# Editing a nanobody against a DNA polymerase beta-like domain

The target is the DNA polymerase beta-like N-terminal domain-containing protein from Candidatus Staskawiczbacteria bacterium.

Target sequence: MLNKKIVKILYGIEELLKIKGVPFKPSAYHKAALSLENLEQDVSFIYEKDGLKGLEKISGVGKSIAKKIEEYMKKGRINYYEN

Starting nanobody, numbered sequentially: EVQLVESGGGLVQAGGSLRLSCAASGFTFSPIAMYWYRQAPGKEREWVAAIMRSGSAYYADSVKGRFTISRDNSKNTVYLQMNSLKPEDTAVYYCNVLARVTRTDAEHYWGQGTQVTVSS

Folding the sequences together gives this model.
Amino acid sequence: MLNKKIVKILYGIEELLKIKGVPFKPSAYHKAALSLENLEQDVSFIYEKDGLKGLEKISGVGKSIAKKIEEYMKKGRINYYEN
Amino acid sequence: EVQLVESGGGLVQAGGSLRLSCAASGFTFSPIAMYWYRQAPGKEREWVAAIMRSGSAYYADSVKGRFTISRDNSKNTVYLQMNSLKPEDTAVYYCNVLARVTRTDAEHYWGQGTQVTVSS
Repeated sequence: MLNKKIVKILYGIEELLKIKGVPFKPSAYHKAALSLENLEQDVSFIYEKDGLKGLEKISGVGKSIAKKIEEYMKKGRINYYEN
Repeated sequence: EVQLVESGGGLVQAGGSLRLSCAASGFTFSPIAMYWYRQAPGKEREWVAAIMRSGSAYYADSVKGRFTISRDNSKNTVYLQMNSLKPEDTAVYYCNVLARVTRTDAEHYWGQGTQVTVSS
């Protein structure tokens, strides 16, 4: 399932944010990663069916993280340099 | 072993067209998504287009309306039809494939690239 690939990316972003000393955001990425690890549905199918709104229904996935998942689906990578 | 082979690059005048191909082989599972990227001299590699296994396609703003991505699942091949080419489209074009390695893991694979040169 693609979910594990995205989970690895979210944990990677969490770790990078911790290294940079960014407050608060690392825990949001941690929560989202845990939720995706436990999700039975393939996140790519959720996105292809319901877009960002479908992703935001996933526990722990808010607008910002949903847009990161969308970016990954569209581009095959997440550009960390976004604000 | 996974292999990606890009072809179809070349020299073309502005306003012209090229069709790029990327033949993918060695996958155990069908690719999840296929992408085109490009890198101009002295610039970072930039995303150009994507196509999902469903056939849904996405494009960078700079190429919308001029480029069309498509895939032939019977050949595991992705195409990029490039029309109305501009000198700014000059770059090495890379295909990238997101595919499962195992039942639980997926990876990205890169081709070696094909040169596109658009002269004014």

All structures and binding outcomes here are predictions, with no experimental measurements behind them.

## R53Y, Y58L and A106Y

The R53Y/Y58L/A106Y mutant is built from the starting design, our first incumbent, and is predicted to be the weaker binder. Originally, Arg53 in CDR2 hydrogen-bonds to target Ser44 and rests against Phe45, Tyr58 lies against target Lys74, and Ala106 in CDR3 grazes target Lys5. The mutant cannot be placed reliably, so its contacts are unknown. The incumbent stays.

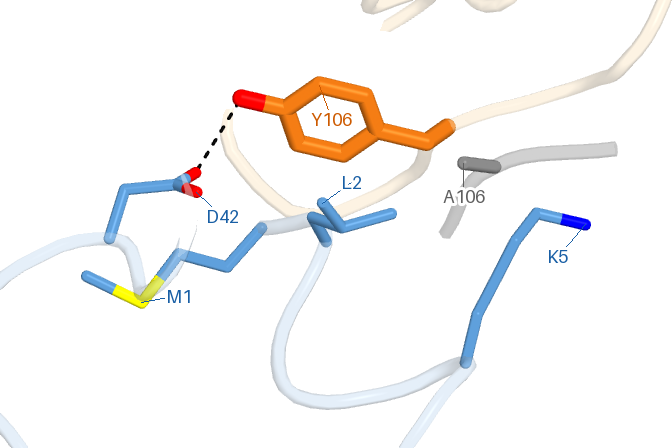
A106Y near target Met1, Leu2, Lys5 and Asp42, with the old side chain gray, the new one orange and target residues blue. The close-ups each come from a single predicted structure, whose polar contacts are dashed; the text follows the consensus of the predictions, so the two can differ.

## S54E and L98W

Once S54E and L98W are made, the binder is expected to grip more loosely than the incumbent, and both edits are dropped. Ser54 hydrogen-bonds to target Glu48, which a glutamate might repel. Leu98 in CDR3 sits against target Leu2 and Tyr72, where tryptophan may be too bulky. No dependable pose emerges to test either idea.

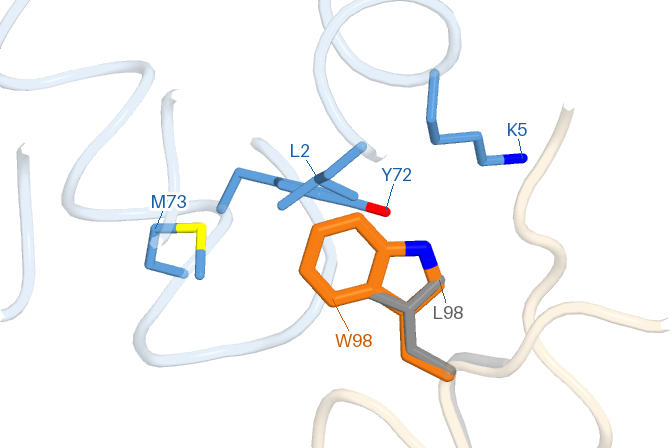
L98W overlaid on the incumbent's pose, with target Leu2, Lys5, Tyr72 and Met73.

## S54N and R103V

For S54N with R103V, the predicted consequence for complex formation is a gain, and this mutant becomes the incumbent. Asn54 only brushes target Glu48, losing serine's hydrogen bond. Val103 keeps arginine's backbone hydrogen bond with target Met1, and binder Thr104 adds another. That extra bond may help, as may shedding a positive charge near the target's lysine-rich N-terminus.

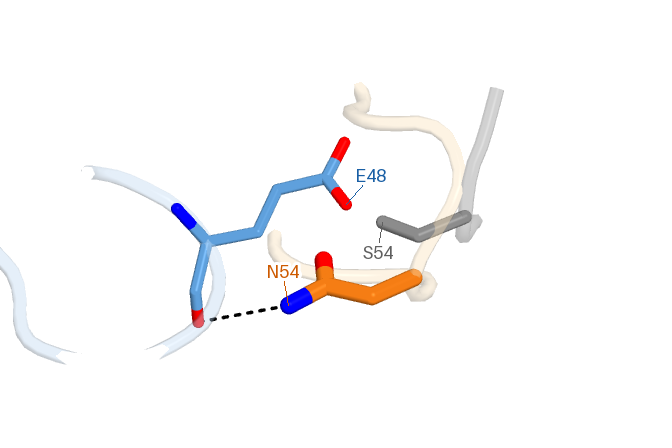
S54N beside target Glu48.

## V101T and T104D

The V101T/T104D mutant binds better in the model and takes over as incumbent. Position 101 has no lasting target contact before or after. Asp104 trades threonine's backbone bond with target Met1 for packing against Lys4, a plausible partner for an acid. Binder Ile32 gains contact with target Leu2, but binder Asp105 loses a salt bridge to Lys4, so the contacts only partly explain the result.

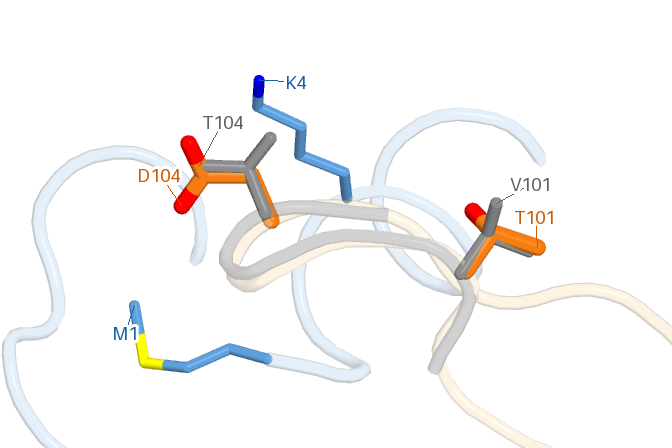
T104D and V101T, with target Met1 and Lys4.

## R53K, V103M and D105V

Built from the incumbent, the R53K/V103M/D105V mutant is predicted to be much the weaker binder and is discarded. In the incumbent, Arg53 hydrogen-bonds to target Ser44 and forms a salt bridge with Glu48. Val103 bonds to target Met1 through its backbone, while Asp105 skims Met1 and Lys4. The mutant has no reliable pose. Lysine keeps the charge, but may be unable to serve two partners as arginine's broad guanidinium group does.

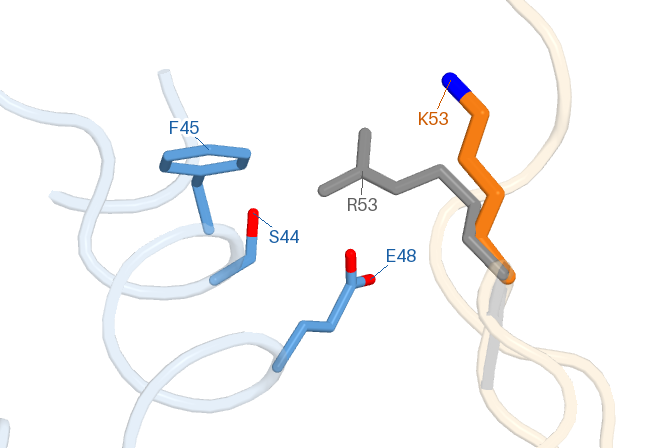
R53K overlaid on the incumbent's pose, with target Ser44, Phe45 and Glu48.

## Y35A and R100Y

With Y35A and R100Y in place, the binder is expected to grip far more loosely, so the incumbent remains. Tyr35 in CDR1 hydrogen-bonds to the backbone of target Met73 and lies along Lys74, Lys75 and Gly76, at the end of a helix. Arg100 only grazes target Met1 and Asp42. The mutant's placement is uncertain, but losing tyrosine's ring and hydroxyl seems the likelier cause.

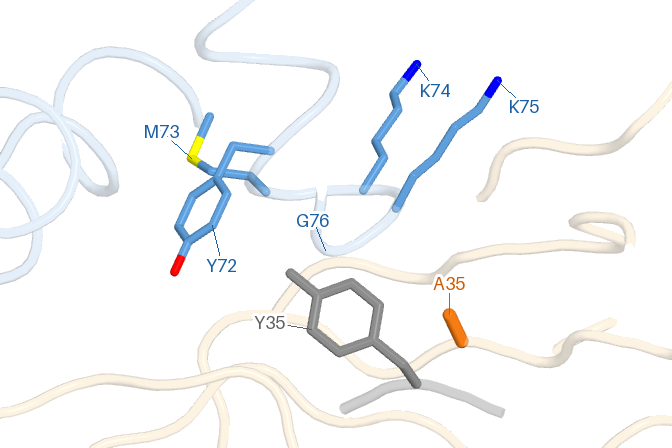
Y35A beside target Tyr72 through Gly76.

## Y35F and R53K

The computed consequence of Y35F with R53K is a large loss, and neither edit is kept. Phenylalanine retains the ring but lacks the hydroxyl that bonds to target Met73, while lysine again replaces the arginine linking target Ser44 and Glu48. No trustworthy pose results. Even conservative edits can remove the very atoms an interface uses, though either could be responsible here.

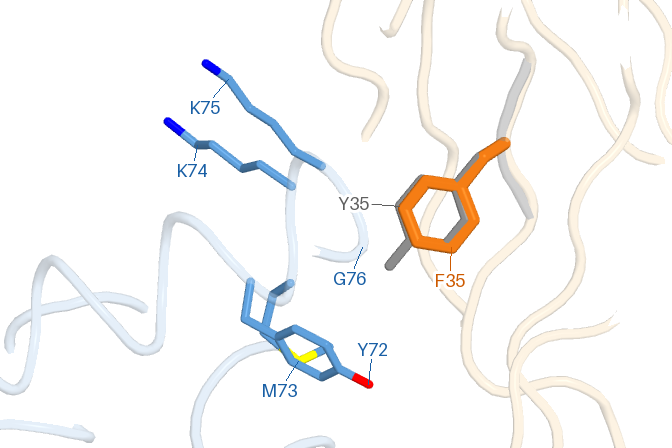
Y35F overlaid on the incumbent's pose, with target Tyr72 through Gly76.

## N54L, A106I and H108Q

The N54L/A106I/H108Q mutant is predicted to bind worse and is set aside. Asn54, which in the incumbent hydrogen-bonds to the backbone of target Glu48, becomes a leucine that contacts Phe45 and Glu48 and bonds through its own backbone. Ile106 packs against target Leu2, which alanine only brushed. Gln108 still touches target Gly76 but lacks histidine's hydrogen bonds to Tyr72 and Gly76.

Elsewhere, binder Tyr35, Met52 and Ser56 gain contacts, while Arg53 loses its hold on target Ser44 and Glu48. The lost polar bonds seem to outweigh the additions.

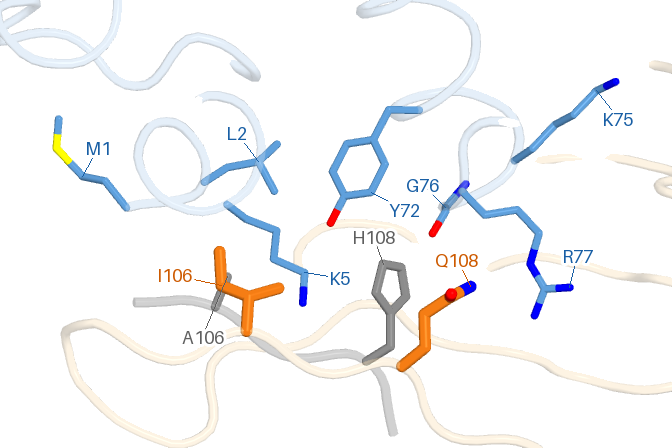
H108Q and A106I, with target residues including Leu2, Tyr72 and Gly76.

## M52W and D105Y

The M52W/D105Y mutant, made from the incumbent, is a far weaker binder by prediction and goes no further. Met52 in CDR2 rests against target Met73, and Asp105 lightly touches target Met1 and Lys4. Without a credible mutant pose, one can only suspect that rigid tryptophan fits poorly where flexible methionine sat.

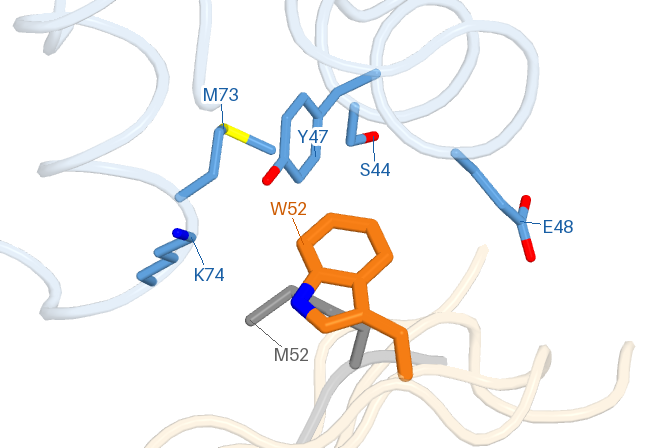
M52W among target Ser44, Tyr47, Glu48, Met73 and Lys74.

## R53E, Y58W and A106D

Once R53E, Y58W and A106D are made, the modelled grip is far looser than the incumbent's, and the edits are dropped. Glu53 loses arginine's bonds to target Ser44 and Glu48 and only grazes the latter, as like charges would suggest. Trp58 adds target Tyr47 to the existing Lys74 contact, and Asp106 now meets target Met1 and bonds to the Leu2 backbone. However, binder Leu98 leaves Leu2, and binder Val103 loses its bond with Met1. The charge reversal is a plausible main cause.

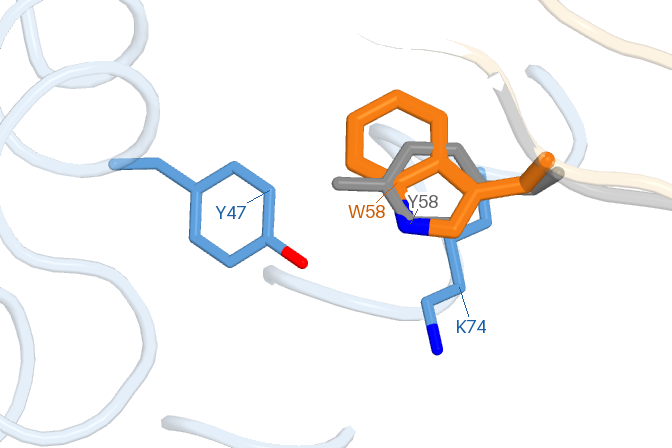
Y58W beside target Tyr47 and Lys74.

## Y35F and L98I

For Y35F with L98I, the predicted consequence is a large loss, leaving the incumbent unchanged. The hydroxyl that bonds to target Met73 disappears again, and isoleucine's earlier branching may disturb the fit against target Leu2 and Tyr72. The pose is unresolved. A second setback with Phe35 points toward the hydroxyl without isolating it.

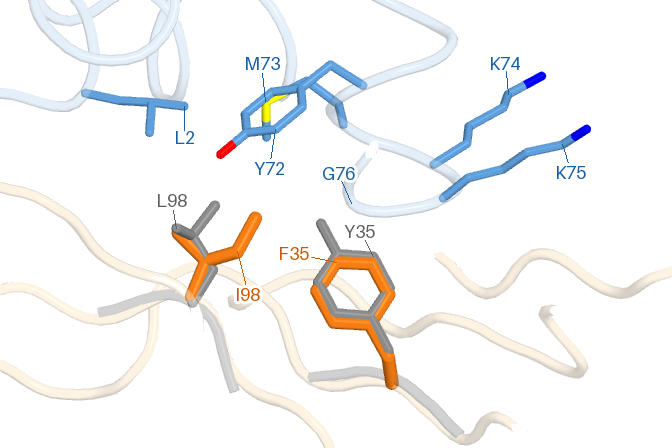
Y35F and L98I overlaid on the incumbent's pose, with target Leu2 and Tyr72 through Gly76.

## Y35E and N54Y

The Y35E/N54Y mutant binds far worse in the model and is not kept. Glutamate has no ring to lay along target Lys74 through Gly76 and, when charged, cannot donate a hydrogen bond to the Met73 backbone. Tyr54 puts bulk where asparagine bonded to target Glu48. No pose is firm enough to separate the effects.

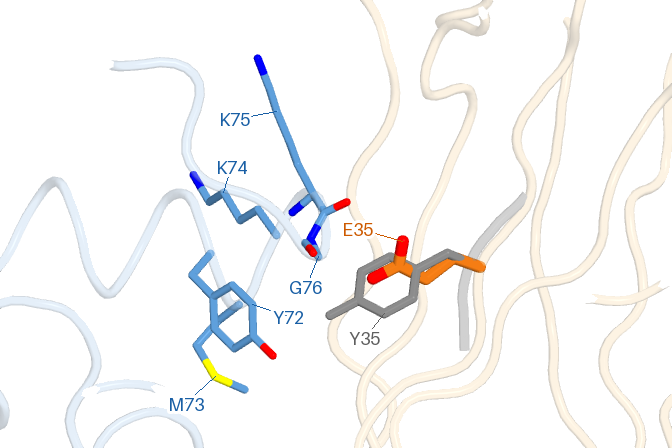
Y35E overlaid on the incumbent's pose, with target Tyr72 through Gly76.

## R100N, V103E and A106V

Derived from the incumbent, the R100N/V103E/A106V mutant is predicted to be the stronger binder and replaces it. Asn100 gives up arginine's glancing contacts with target Met1 and Asp42. Glu103 preserves the backbone bond with Met1, and Val106 settles against target Leu2. Added hydrophobic packing may contribute, as may a more negative CDR3 near target Lys4 and Lys5.

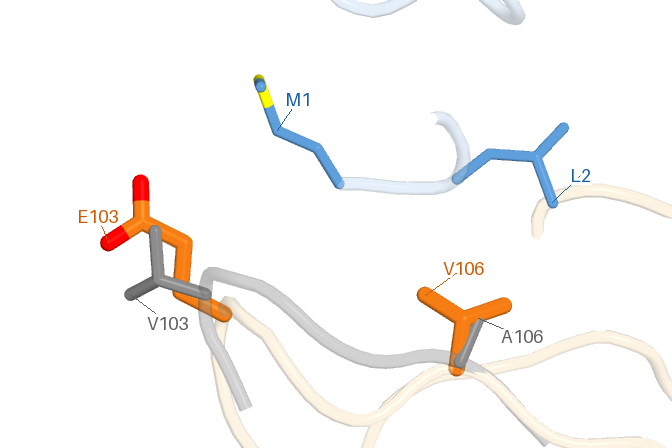
A106V and V103E, with target Met1 and Leu2.

## N100M, T102S and V106A

After N100M, T102S and V106A, the binder is expected to grip more tightly, making this the incumbent. Met100 lies against target Met1 and Leu2, where asparagine had no steady contact. Position 102 stays off the interface. The restored Ala106 exchanges Leu2 packing for a backbone hydrogen bond to target Lys5, and binder Glu107 loses its salt bridge to that lysine.

In CDR2, Met52 and Arg53 gain contacts with target Glu48, and Tyr58 reaches target Tyr47. Methionine covering two hydrophobic residues is an attractive explanation, though it is not tested alone.

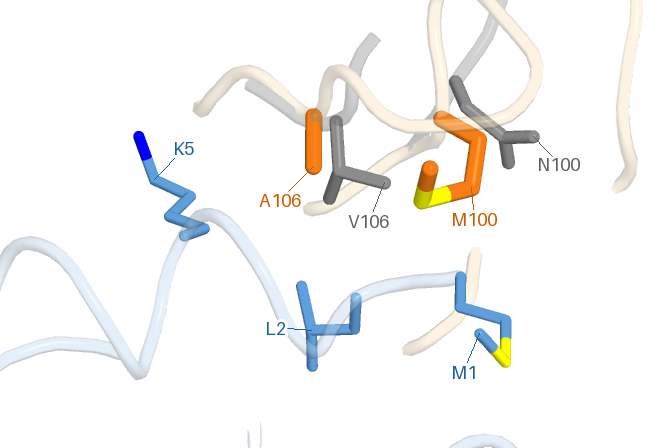
V106A and N100M, with target Met1, Leu2 and Lys5.

## I32Y and R53H

The computed consequence of I32Y with R53H is a large loss, so the incumbent stands. Ile32 in CDR1 touches target Leu2, where tyrosine may crowd it. Histidine, shorter and mostly neutral, probably cannot reproduce arginine's network with target Ser44, Phe45 and Glu48. The mutant has no convincing pose.

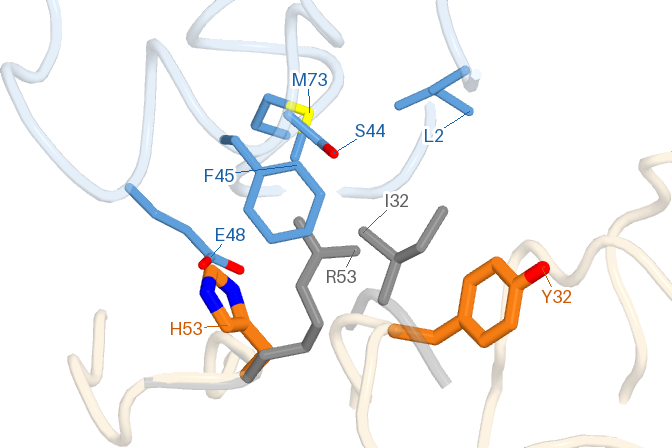
R53H and I32Y overlaid on the incumbent's pose, with target Leu2, Ser44, Phe45 and Glu48.

## M100R and D104T

The M100R/D104T mutant is predicted to bind far worse and is discarded. Both edits restore starting residues. Arg100 only skims target Met1, losing methionine's packing on Met1 and Leu2, and Thr104 lacks the salt bridge that Asp104 now makes with target Lys4. Binder Glu107 regains target Lys5, but binder Ala50, Met52 and Arg53 each lose a contact. This supports the value of Met100 and Asp104 as a pair.

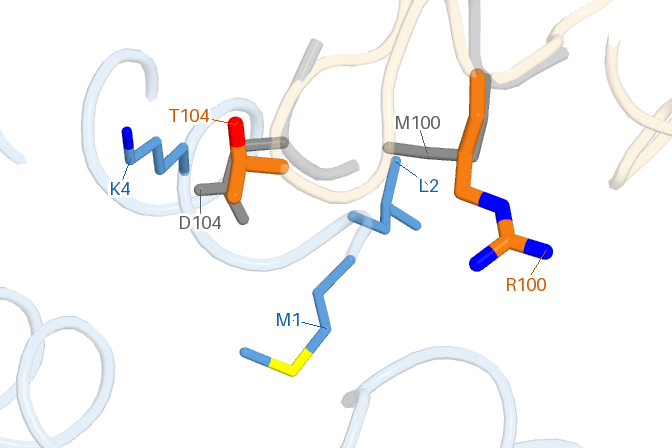
D104T and M100R, with target Met1, Leu2 and Lys4.

## I32Y, R53H and D104K

The I32Y/R53H/D104K mutant is built from the incumbent and is modelled as much the weaker binder, with no reliable pose. Lys104 replaces the acid paired with target Lys4, inviting repulsion. Since the other two edits already fare badly together, its own effect is unknown. None is kept.

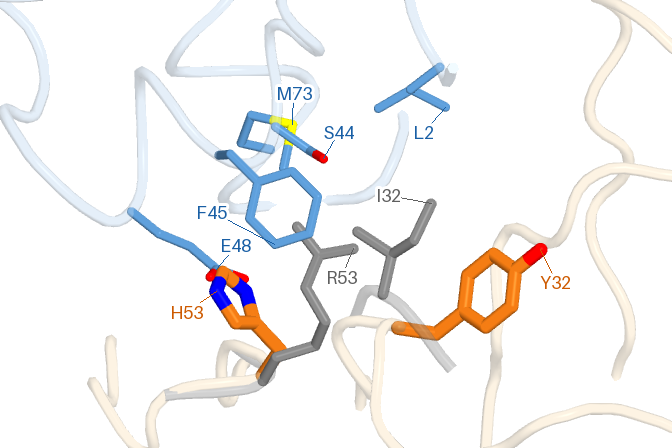
R53H and I32Y overlaid on the incumbent's pose, with target Leu2, Ser44, Phe45 and Glu48.

## What this target wants

The best design carries S54N, R100M, V101T, T102S, R103E and T104D. It is predicted to bind far better than the start, with a confidently modelled interface.

Final sequence: EVQLVESGGGLVQAGGSLRLSCAASGFTFSPIAMYWYRQAPGKEREWVAAIMRNGSAYYADSVKGRFTISRDNSKNTVYLQMNSLKPEDTAVYYCNVLAMTSEDDAEHYWGQGTQVTVSS

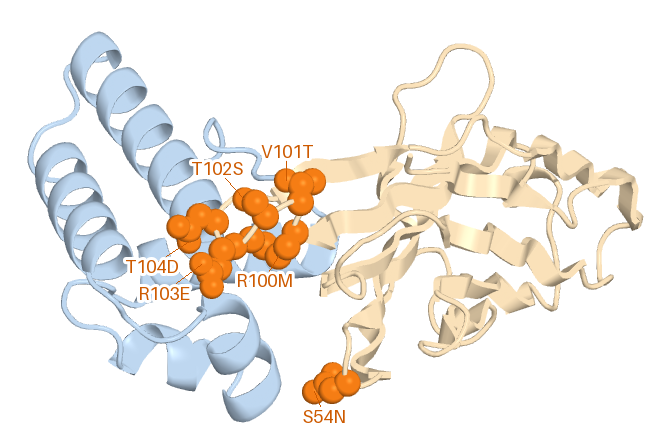
The final complex, with the target pale blue, the binder pale orange and changed side chains as orange spheres.

The predictions favor preserving the hydrogen bonds around target Tyr72 through Gly76, made by binder Tyr35, His108 and the unedited framework residues Tyr37 and Trp47. They also favor Arg53 spanning target Ser44 and Glu48, with compact, polar Asn54 alongside and Met52 and Tyr58 packing nearby. Every mutant replacing Tyr35 or Arg53 fares worse, though always alongside other edits.

At the target's N-terminus, the predictions favor aliphatic side chains at binder positions 32, 98 and 100 around Leu2, and an acid at 104 facing Lys4. Position 103 bonds through its backbone and accepts varied side chains. The predictions argue against bulky aromatics at 32, 52 and 98, an acid facing target Glu48, and added positive charge in CDR3.